Researcher: The target is the bacterial UPF0235 protein A2Z13_02755: MTGTSAAFSVRVLPRSAREEVAGIAGDAVRIRLKAPAVENRANEALVRFLSRALGVPCGQVELLAGQRTRHKVVRIHGMSREEIFRRLGLEQPPDQAASLR

The starting antibody Fv, with heavy (HC) and light (LC) chains each numbered sequentially, is: VH: DVQLQESGPSLVKPSQTLSLTCSVTGDDITNEEWSWIRKFPGNRLEYMGYVDGEGSTNYNPSLKSRISITRDTSKNQYYLDLNSVTTEDTATYYCANNFGDYWGQGTLVTVSA VL: DIVLTQSPATLSVTPGNSVSLSCRASQSVDELLHWYQQKSHESPRLLIKFIDWRLSGIPSRFSGSGSGTDFTLSINSVETEDFGMYFCQQSHQQPLTFGGGTKLEIK

Folding the sequences together gives this model.
Amino acid sequence: MTGTSAAFSVRVLPRSAREEVAGIAGDAVRIRLKAPAVENRANEALVRFLSRALGVPCGQVELLAGQRTRHKVVRIHGMSREEIFRRLGLEQPPDQAASLR
Amino acid sequence: DVQLQESGPSLVKPSQTLSLTCSVTGDDITNEEWSWIRKFPGNRLEYMGYVDGEGSTNYNPSLKSRISITRDTSKNQYYLDLNSVTTEDTATYYCANNFGDYWGQGTLVTVSA
Amino acid sequence: DIVLTQSPATLSVTPGNSVSLSCRASQSVDELLHWYQQKSHESPRLLIKFIDWRLSGIPSRFSGSGSGTDFTLSINSVETEDFGMYFCQQSHQQPLTFGGGTKLEIK
């Protein structure tokens, strides 16, 4: 139980009509943003969106990787991954054995 | 459903350039970072480099003088060129997205005279 | 380069028993440590991201733990389909690097 920080993958869907969490696919959290995909605007929009959605200061949202692509890695300080997903309206990956494909 | 498939020669002579293609289906290649990884005899994996969504590259420094990764977005393909190969470049070559969610089947390339 | 040292190199186990595979980093890799499985004649498959995030479709008998430089992949009650190679991989620092692997084989 590490409530101090957690990292997770994000897939940005740019130029969207609204900003929202759009589920998990390919083991990344899909996030719709209004900003275009290019330049720092998508990165800044992502940080602001997560700050608001999680109720944390922007300084606690850290972009670790993927600065110039839609697939990014984010770390949230001061919150466990379980709590992050709960606040984003996401279920944790199921603990069900299935195809390993 | 994203799928990757490597293609290219299985035999290359020393000093030549090893050239491989990765064909990607199920997503636009500008949406991900795409990498090449190789597995040597003896099960050692080496990360070679990647190309990002804007076409910029990042290479393993051990290969920087010999490696080139390029892409053709109209064909949804990206490529590996490895110059001046030796028998030590014999390996199974994989294409994959940089975060490791999707992998090709791998293609064995043997470098021998 | 960050060197990842996996031990043991080979682990022989009777199905039904539990095992732990070690990965040690030459310097901190933060939370950016991942585990792959590779069975004979297959491509690597990502099992666990960010130390302990088990991917969808991966059986619950697989779990990851650790921090900083010391990491463990645990397999409770090994099944025959689990035999193969296991690699750790770090994404904290370029170039991305893999461990040397642990071969899990039937005893």

Modeller: All structures and effects here are predicted, not measured.

Researcher: The first trial makes HC D28→E and HC N98→Y, where neither old residue keeps a steady target contact. Is that a predicted gain, loss or neutral for binding?

Modeller: A large loss, with no reliable pose. Contacts don't explain it, though the changes may disturb the binding loops.

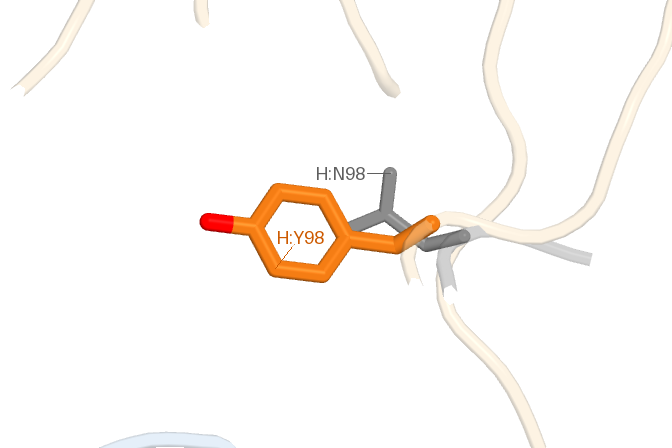
HC N98→Y, with no target residue close enough to draw; close-ups show old side chains gray, new ones orange and target residues blue. Here and below, any dashes link polar atoms that lie close in one sampled model; the text goes by what most predictions agree on, which may be fewer bonds.

Researcher: Next come LC F50→W and LC R54→D. F50 lies against target A7, F8 and V73, while R54 grazes target P93 and D95. Which way does predicted binding move?

Modeller: Sharply downward, and the complex cannot be placed confidently. Tryptophan may be too large, or the charge reversal unfavorable.

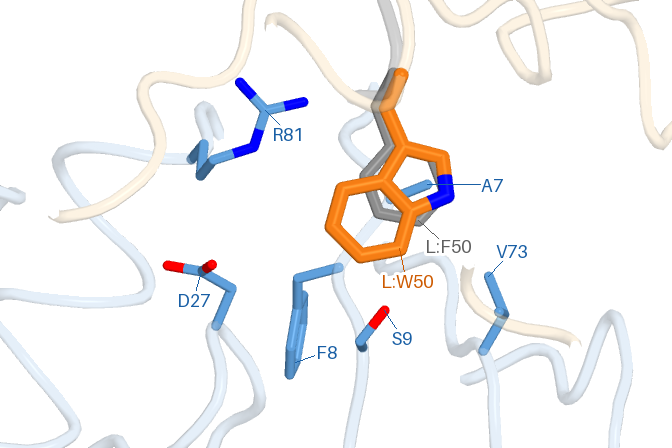
LC F50→W, overlaid on the parent pose near target A7, F8 and V73.

Researcher: LC E31 hydrogen-bonds to target S5 and the A7 backbone and touches A6; LC L55 rests against target D27. Would LC E31→L with LC L55→I hurt the predicted grip?

Modeller: No, it improves, and this becomes the parent sequence. L31 touches target A6, I55 stays against target D27, and LC S56 gains a backbone hydrogen bond to that aspartate, although HC E32 loses its salt bridge to target R11. Leucine may suit the alanine-bearing strand, but either change could be responsible.

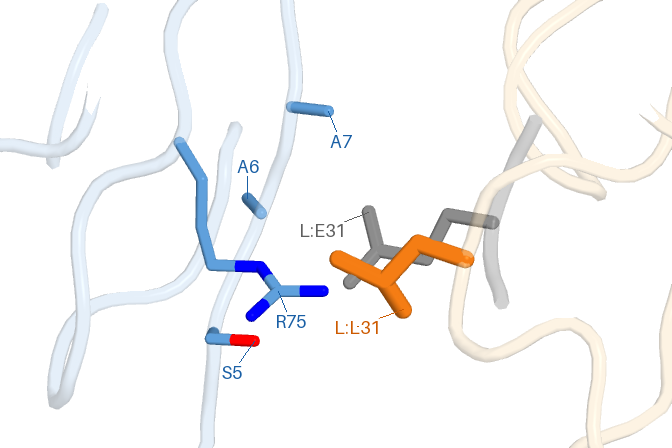
LC E31→L beside target S5, A6, A7 and R75.

Researcher: HC N97 brushes target H71, and LC F50 meets target A7, F8 and V73. Do HC N97→L and LC F50→Y improve or worsen predicted binding?

Modeller: They worsen it greatly. L97 makes no lasting contact, while Y50 adds a hydrogen bond to target S9. The pose shifts, and the heavy chain loses bonds to target R11, R70 and H71, which probably outweighs that addition.

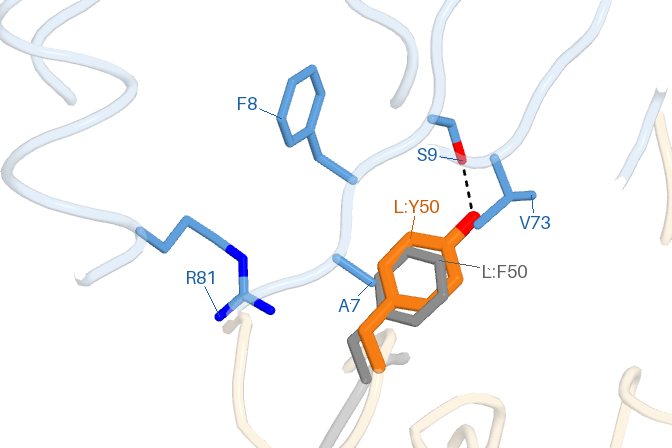
LC F50→Y among target A7, F8, S9 and V73.

Researcher: HC G53 skims target R68 and T69; HC F99 sits against target A65, H71 and V73. If HC G53→F and HC F99→W were the only differences from the parent sequence, would predicted binding remain the same?

Modeller: No, it would decrease. F53 reaches target V38, R68 and T69, and W99 hydrogen-bonds to target H71 but leaves A65. The extra bulk may be what shifts the pose and breaks the bonds from HC N31 and E32 to target H71.

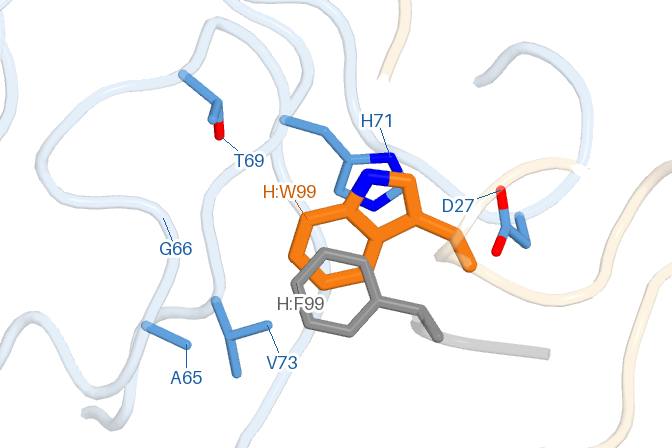
HC F99→W near target A65, H71 and V73.

Researcher: HC D52 forms a salt bridge with target R68, and LC L32 contacts target L64. True or false: HC D52→R with LC L32→V boosts predicted affinity.

Modeller: False; it falls steeply. R52 puts a positive charge beside target R68, and the shorter V32 hardly reaches target L64. Repulsion and lost hydrophobic contact probably both matter.

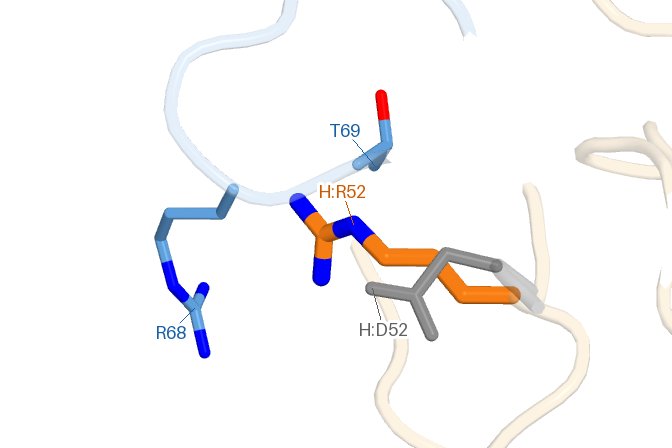
HC D52→R near target R68 and T69, with the old binder overlaid on the new pose.

Researcher: LC L31 touches target A6, and LC F50 covers target A7, F8 and V73. Are LC L31→Q and LC F50→W a predicted gain, loss or neutral?

Modeller: A large loss, without a trustworthy pose. Both W50 variants behave this way, which suggests crowding, though neither isolates the tryptophan.

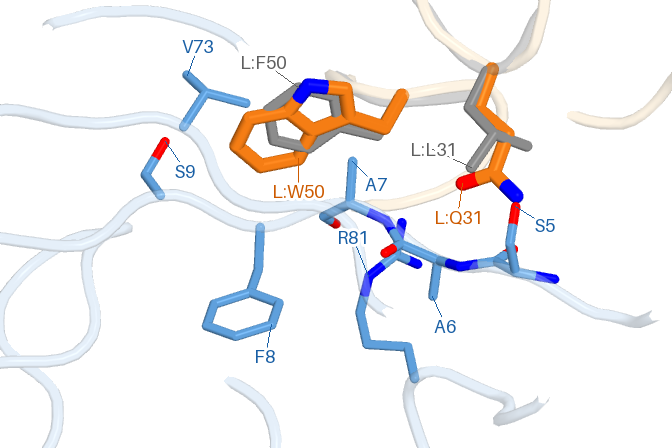
LC L31→Q and LC F50→W, overlaid on the parent pose near target A6, A7, F8 and V73.

Researcher: HC G53→K alone replaces the glycine skimming target R68 and T69. What direction does predicted binding take?

Modeller: Far downward, with no dependable pose. A long, positive side chain may fit poorly beside this arginine-rich target loop, or the binder's loop may need glycine's flexibility.

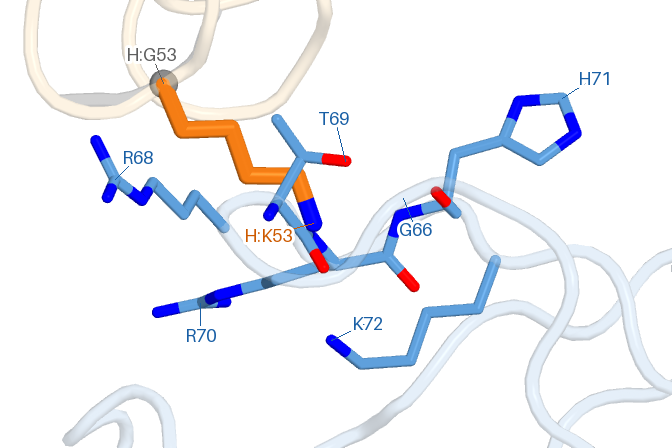
HC G53→K, overlaid on the parent pose near target R68, T69 and R70.

Researcher: HC E54 forms a salt bridge with target R68 but lies near target E39; LC V29 has no steady target contact. Would HC E54→Y with LC V29→A weaken the predicted grip?

Modeller: No, it strengthens, and both changes enter the parent sequence. Y54 lies against target E39 and R68 and hydrogen-bonds to the E39 backbone. Removing repulsion while adding packing plausibly repays the lost salt bridge. A29 still makes no contact, but may contribute indirectly.

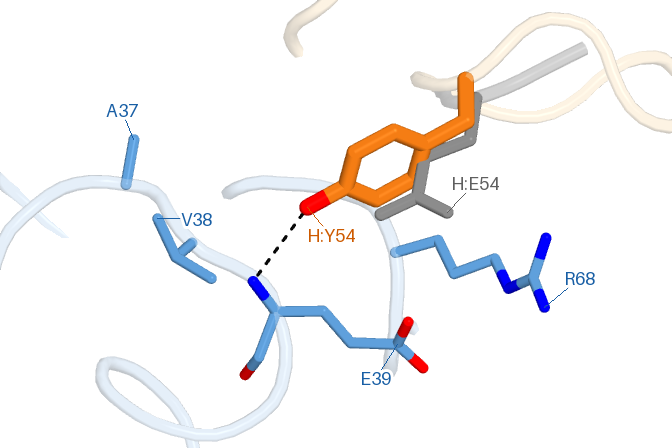
HC E54→Y beside target V38, E39 and R68.

Researcher: LC L96 makes no lasting target contact. Does LC L96→H improve or worsen predicted binding?

Modeller: It improves it, so H96 joins the parent sequence. The histidine makes no steady contact either, and HC N31 loses a hydrogen bond to target R70, so contacts don't explain the gain.

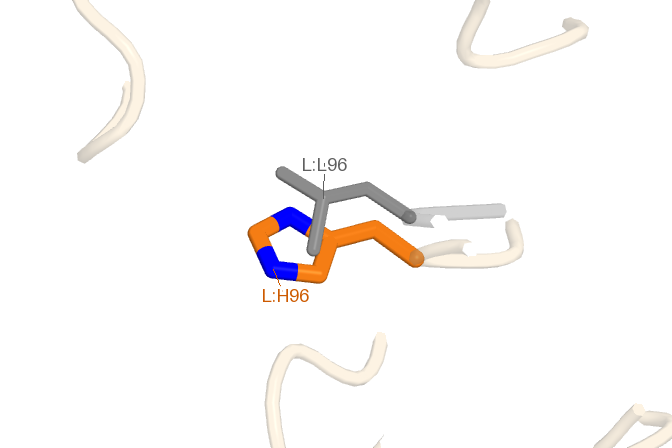
LC L96→H, with no target residue close enough to draw.

Researcher: HC D101 grazes target H71, and LC L31 now spans target S5, A6, A7 and R75. With only HC D101→T and LC L31→W, would predicted binding stay the same?

Modeller: No, it would drop. T101 hydrogen-bonds to target D27 and LC K49 gains a salt bridge there, but LC W53 and S56 lose their hydrogen bonds to it. W31 bonds to target S5 yet leaves A7 and R75, suggesting a poorer fit than leucine.

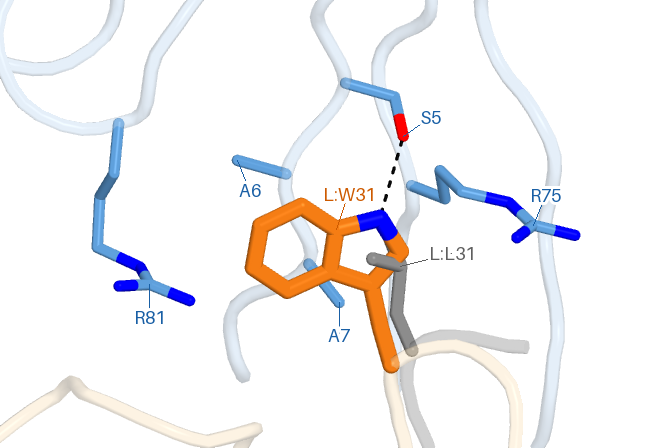
LC L31→W near target S5, A6, A7 and R75.

Researcher: HC G53→S replaces the glycine that lightly touches target R68 and T69. True or false: predicted affinity rises.

Modeller: False; it goes down. Serine hydrogen-bonds to target T69 and the R68 backbone, but HC N31 loses its backbone bonds to target R70 and H71. Even a small side chain seems to disturb that pairing.

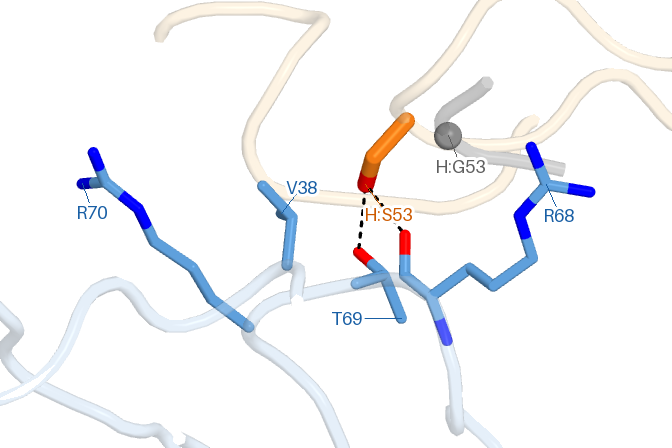
HC G53→S beside target R68, T69 and R70.

Researcher: HC G53→R comes with HC F99→Y. The glycine skims target R68 and T69, and the phenylalanine meets target A65, H71 and V73. Is the prediction gain, loss or neutral?

Modeller: A large loss. R53 lies against target R68 and T69, while Y99 keeps only H71. The heavy chain also loses its salt bridge to target R11 and its backbone bond to R70. A crowded loop and reduced hydrophobic packing could each contribute.

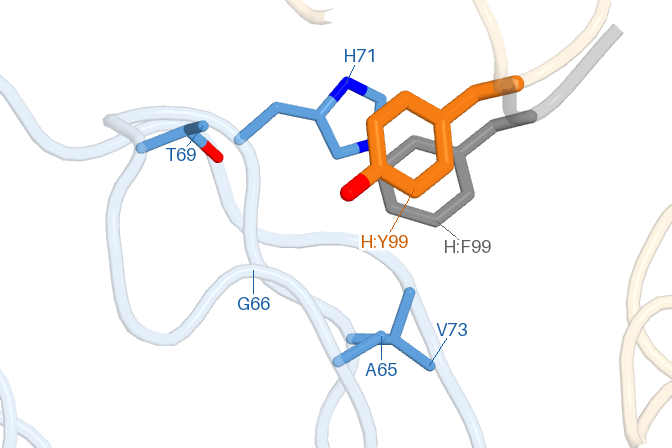
HC F99→Y near target A65, H71 and V73.

Researcher: HC D27 forms a salt bridge with target R11, and HC E32 hydrogen-bonds to target H71. Where do HC D27→Q and HC E32→S send predicted binding?

Modeller: Downward. Q27 has no steady contact, S32 only brushes target T69, and HC N31 loses its backbone bonds to target R70 and H71. The acidic pair probably helps hold this loop in place.

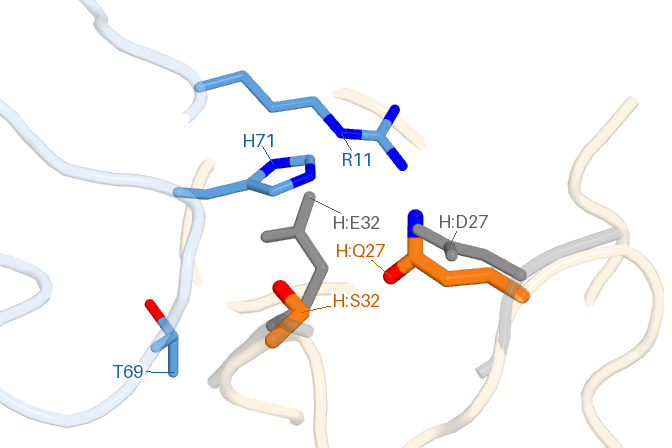
HC D27→Q and HC E32→S near target R11, T69 and H71.

Researcher: HC Y54 touches target E39 and R68, bonding to the E39 backbone; LC L31 covers target S5, A6, A7 and R75. Would HC Y54→I with LC L31→F hurt the predicted grip?

Modeller: Yes, severely. I54 retains only target R68, and F31 only target S5 and R75. Isoleucine lacks tyrosine's reach and hydroxyl, and a rigid ring may follow the target strand less closely than leucine.

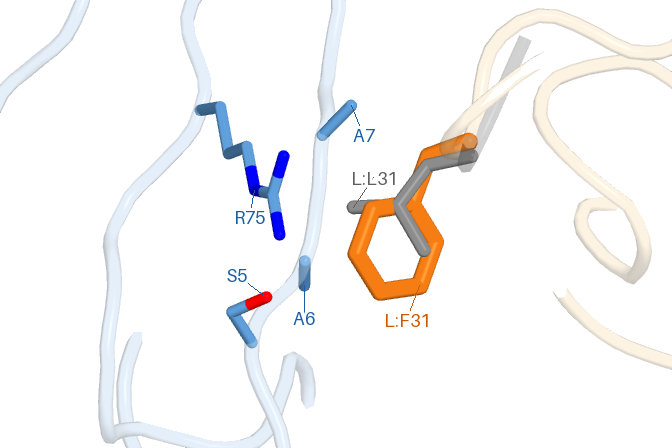
LC L31→F beside target S5, A6, A7 and R75.

Researcher: LC L31→E and LC I55→L restore starting residues. L31 contacts target S5, A6, A7 and R75, and I55 contacts target D27. Does predicted binding improve or worsen?

Modeller: It worsens. E31 bonds to target S5 and forms a salt bridge with R75, but leaves A6 and A7. L55 still touches target D27, while LC K49 and W53 lose hydrogen bonds to it. The added salt bridge apparently cannot make up for these losses.

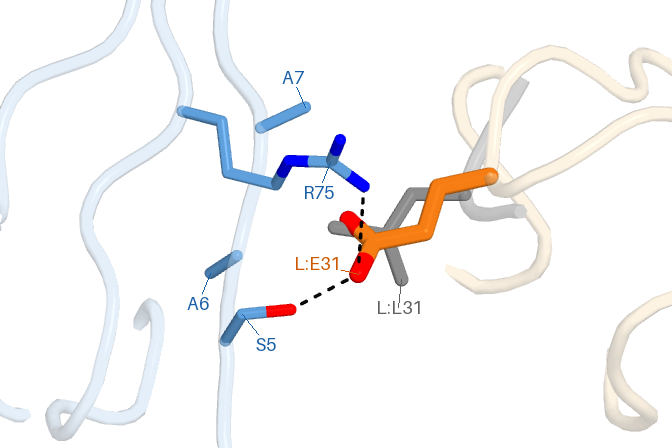
LC L31→E beside target S5, A6, A7 and R75.

Researcher: Which design is best overall, and what does this target want?

Modeller: The best carries HC E54→Y and LC V29→A, E31→L, L55→I and L96→H. It has a confidently modelled interface and is predicted to bind far better than the start: VH: DVQLQESGPSLVKPSQTLSLTCSVTGDDITNEEWSWIRKFPGNRLEYMGYVDGYGSTNYNPSLKSRISITRDTSKNQYYLDLNSVTTEDTATYYCANNFGDYWGQGTLVTVSA VL: DIVLTQSPATLSVTPGNSVSLSCRASQSADLLLHWYQQKSHESPRLLIKFIDWRISGIPSRFSGSGSGTDFTLSINSVETEDFGMYFCQQSHQQPHTFGGGTKLEIK

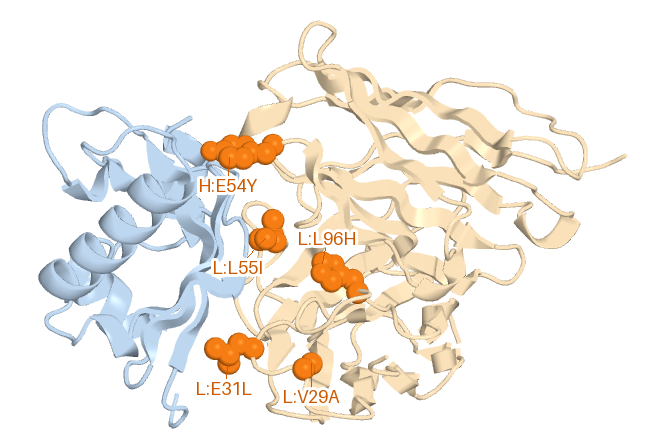
The final complex, with the target pale blue, the binder pale orange and side chains differing from the start as orange spheres.

Modeller: The predictions favor moderately sized hydrophobic side chains against the target's strands: LC L31 over S5 to A7, LC L32 on L64, LC F50 on A7, F8 and V73, and HC F99 on A65, H71 and V73. Around these, they favor acids facing arginines, with HC D27 at target R11, HC D52 at target R68, and the untested LC D30 and D52 at target R75 and R81.

They also favor neutral, aromatic HC Y54 between target E39 and R68, and LC H96 for reasons unclear. They favor preserving the bonds from HC N31 and E32 to the target's R70–H71 stretch, and the cluster of LC K49, W53, I55 and S56 around target D27.

They disfavor any tested replacement of HC G53, positive charge near target R68, and larger aromatics at LC 31, LC 50 or HC 99, although most of that evidence comes from paired changes.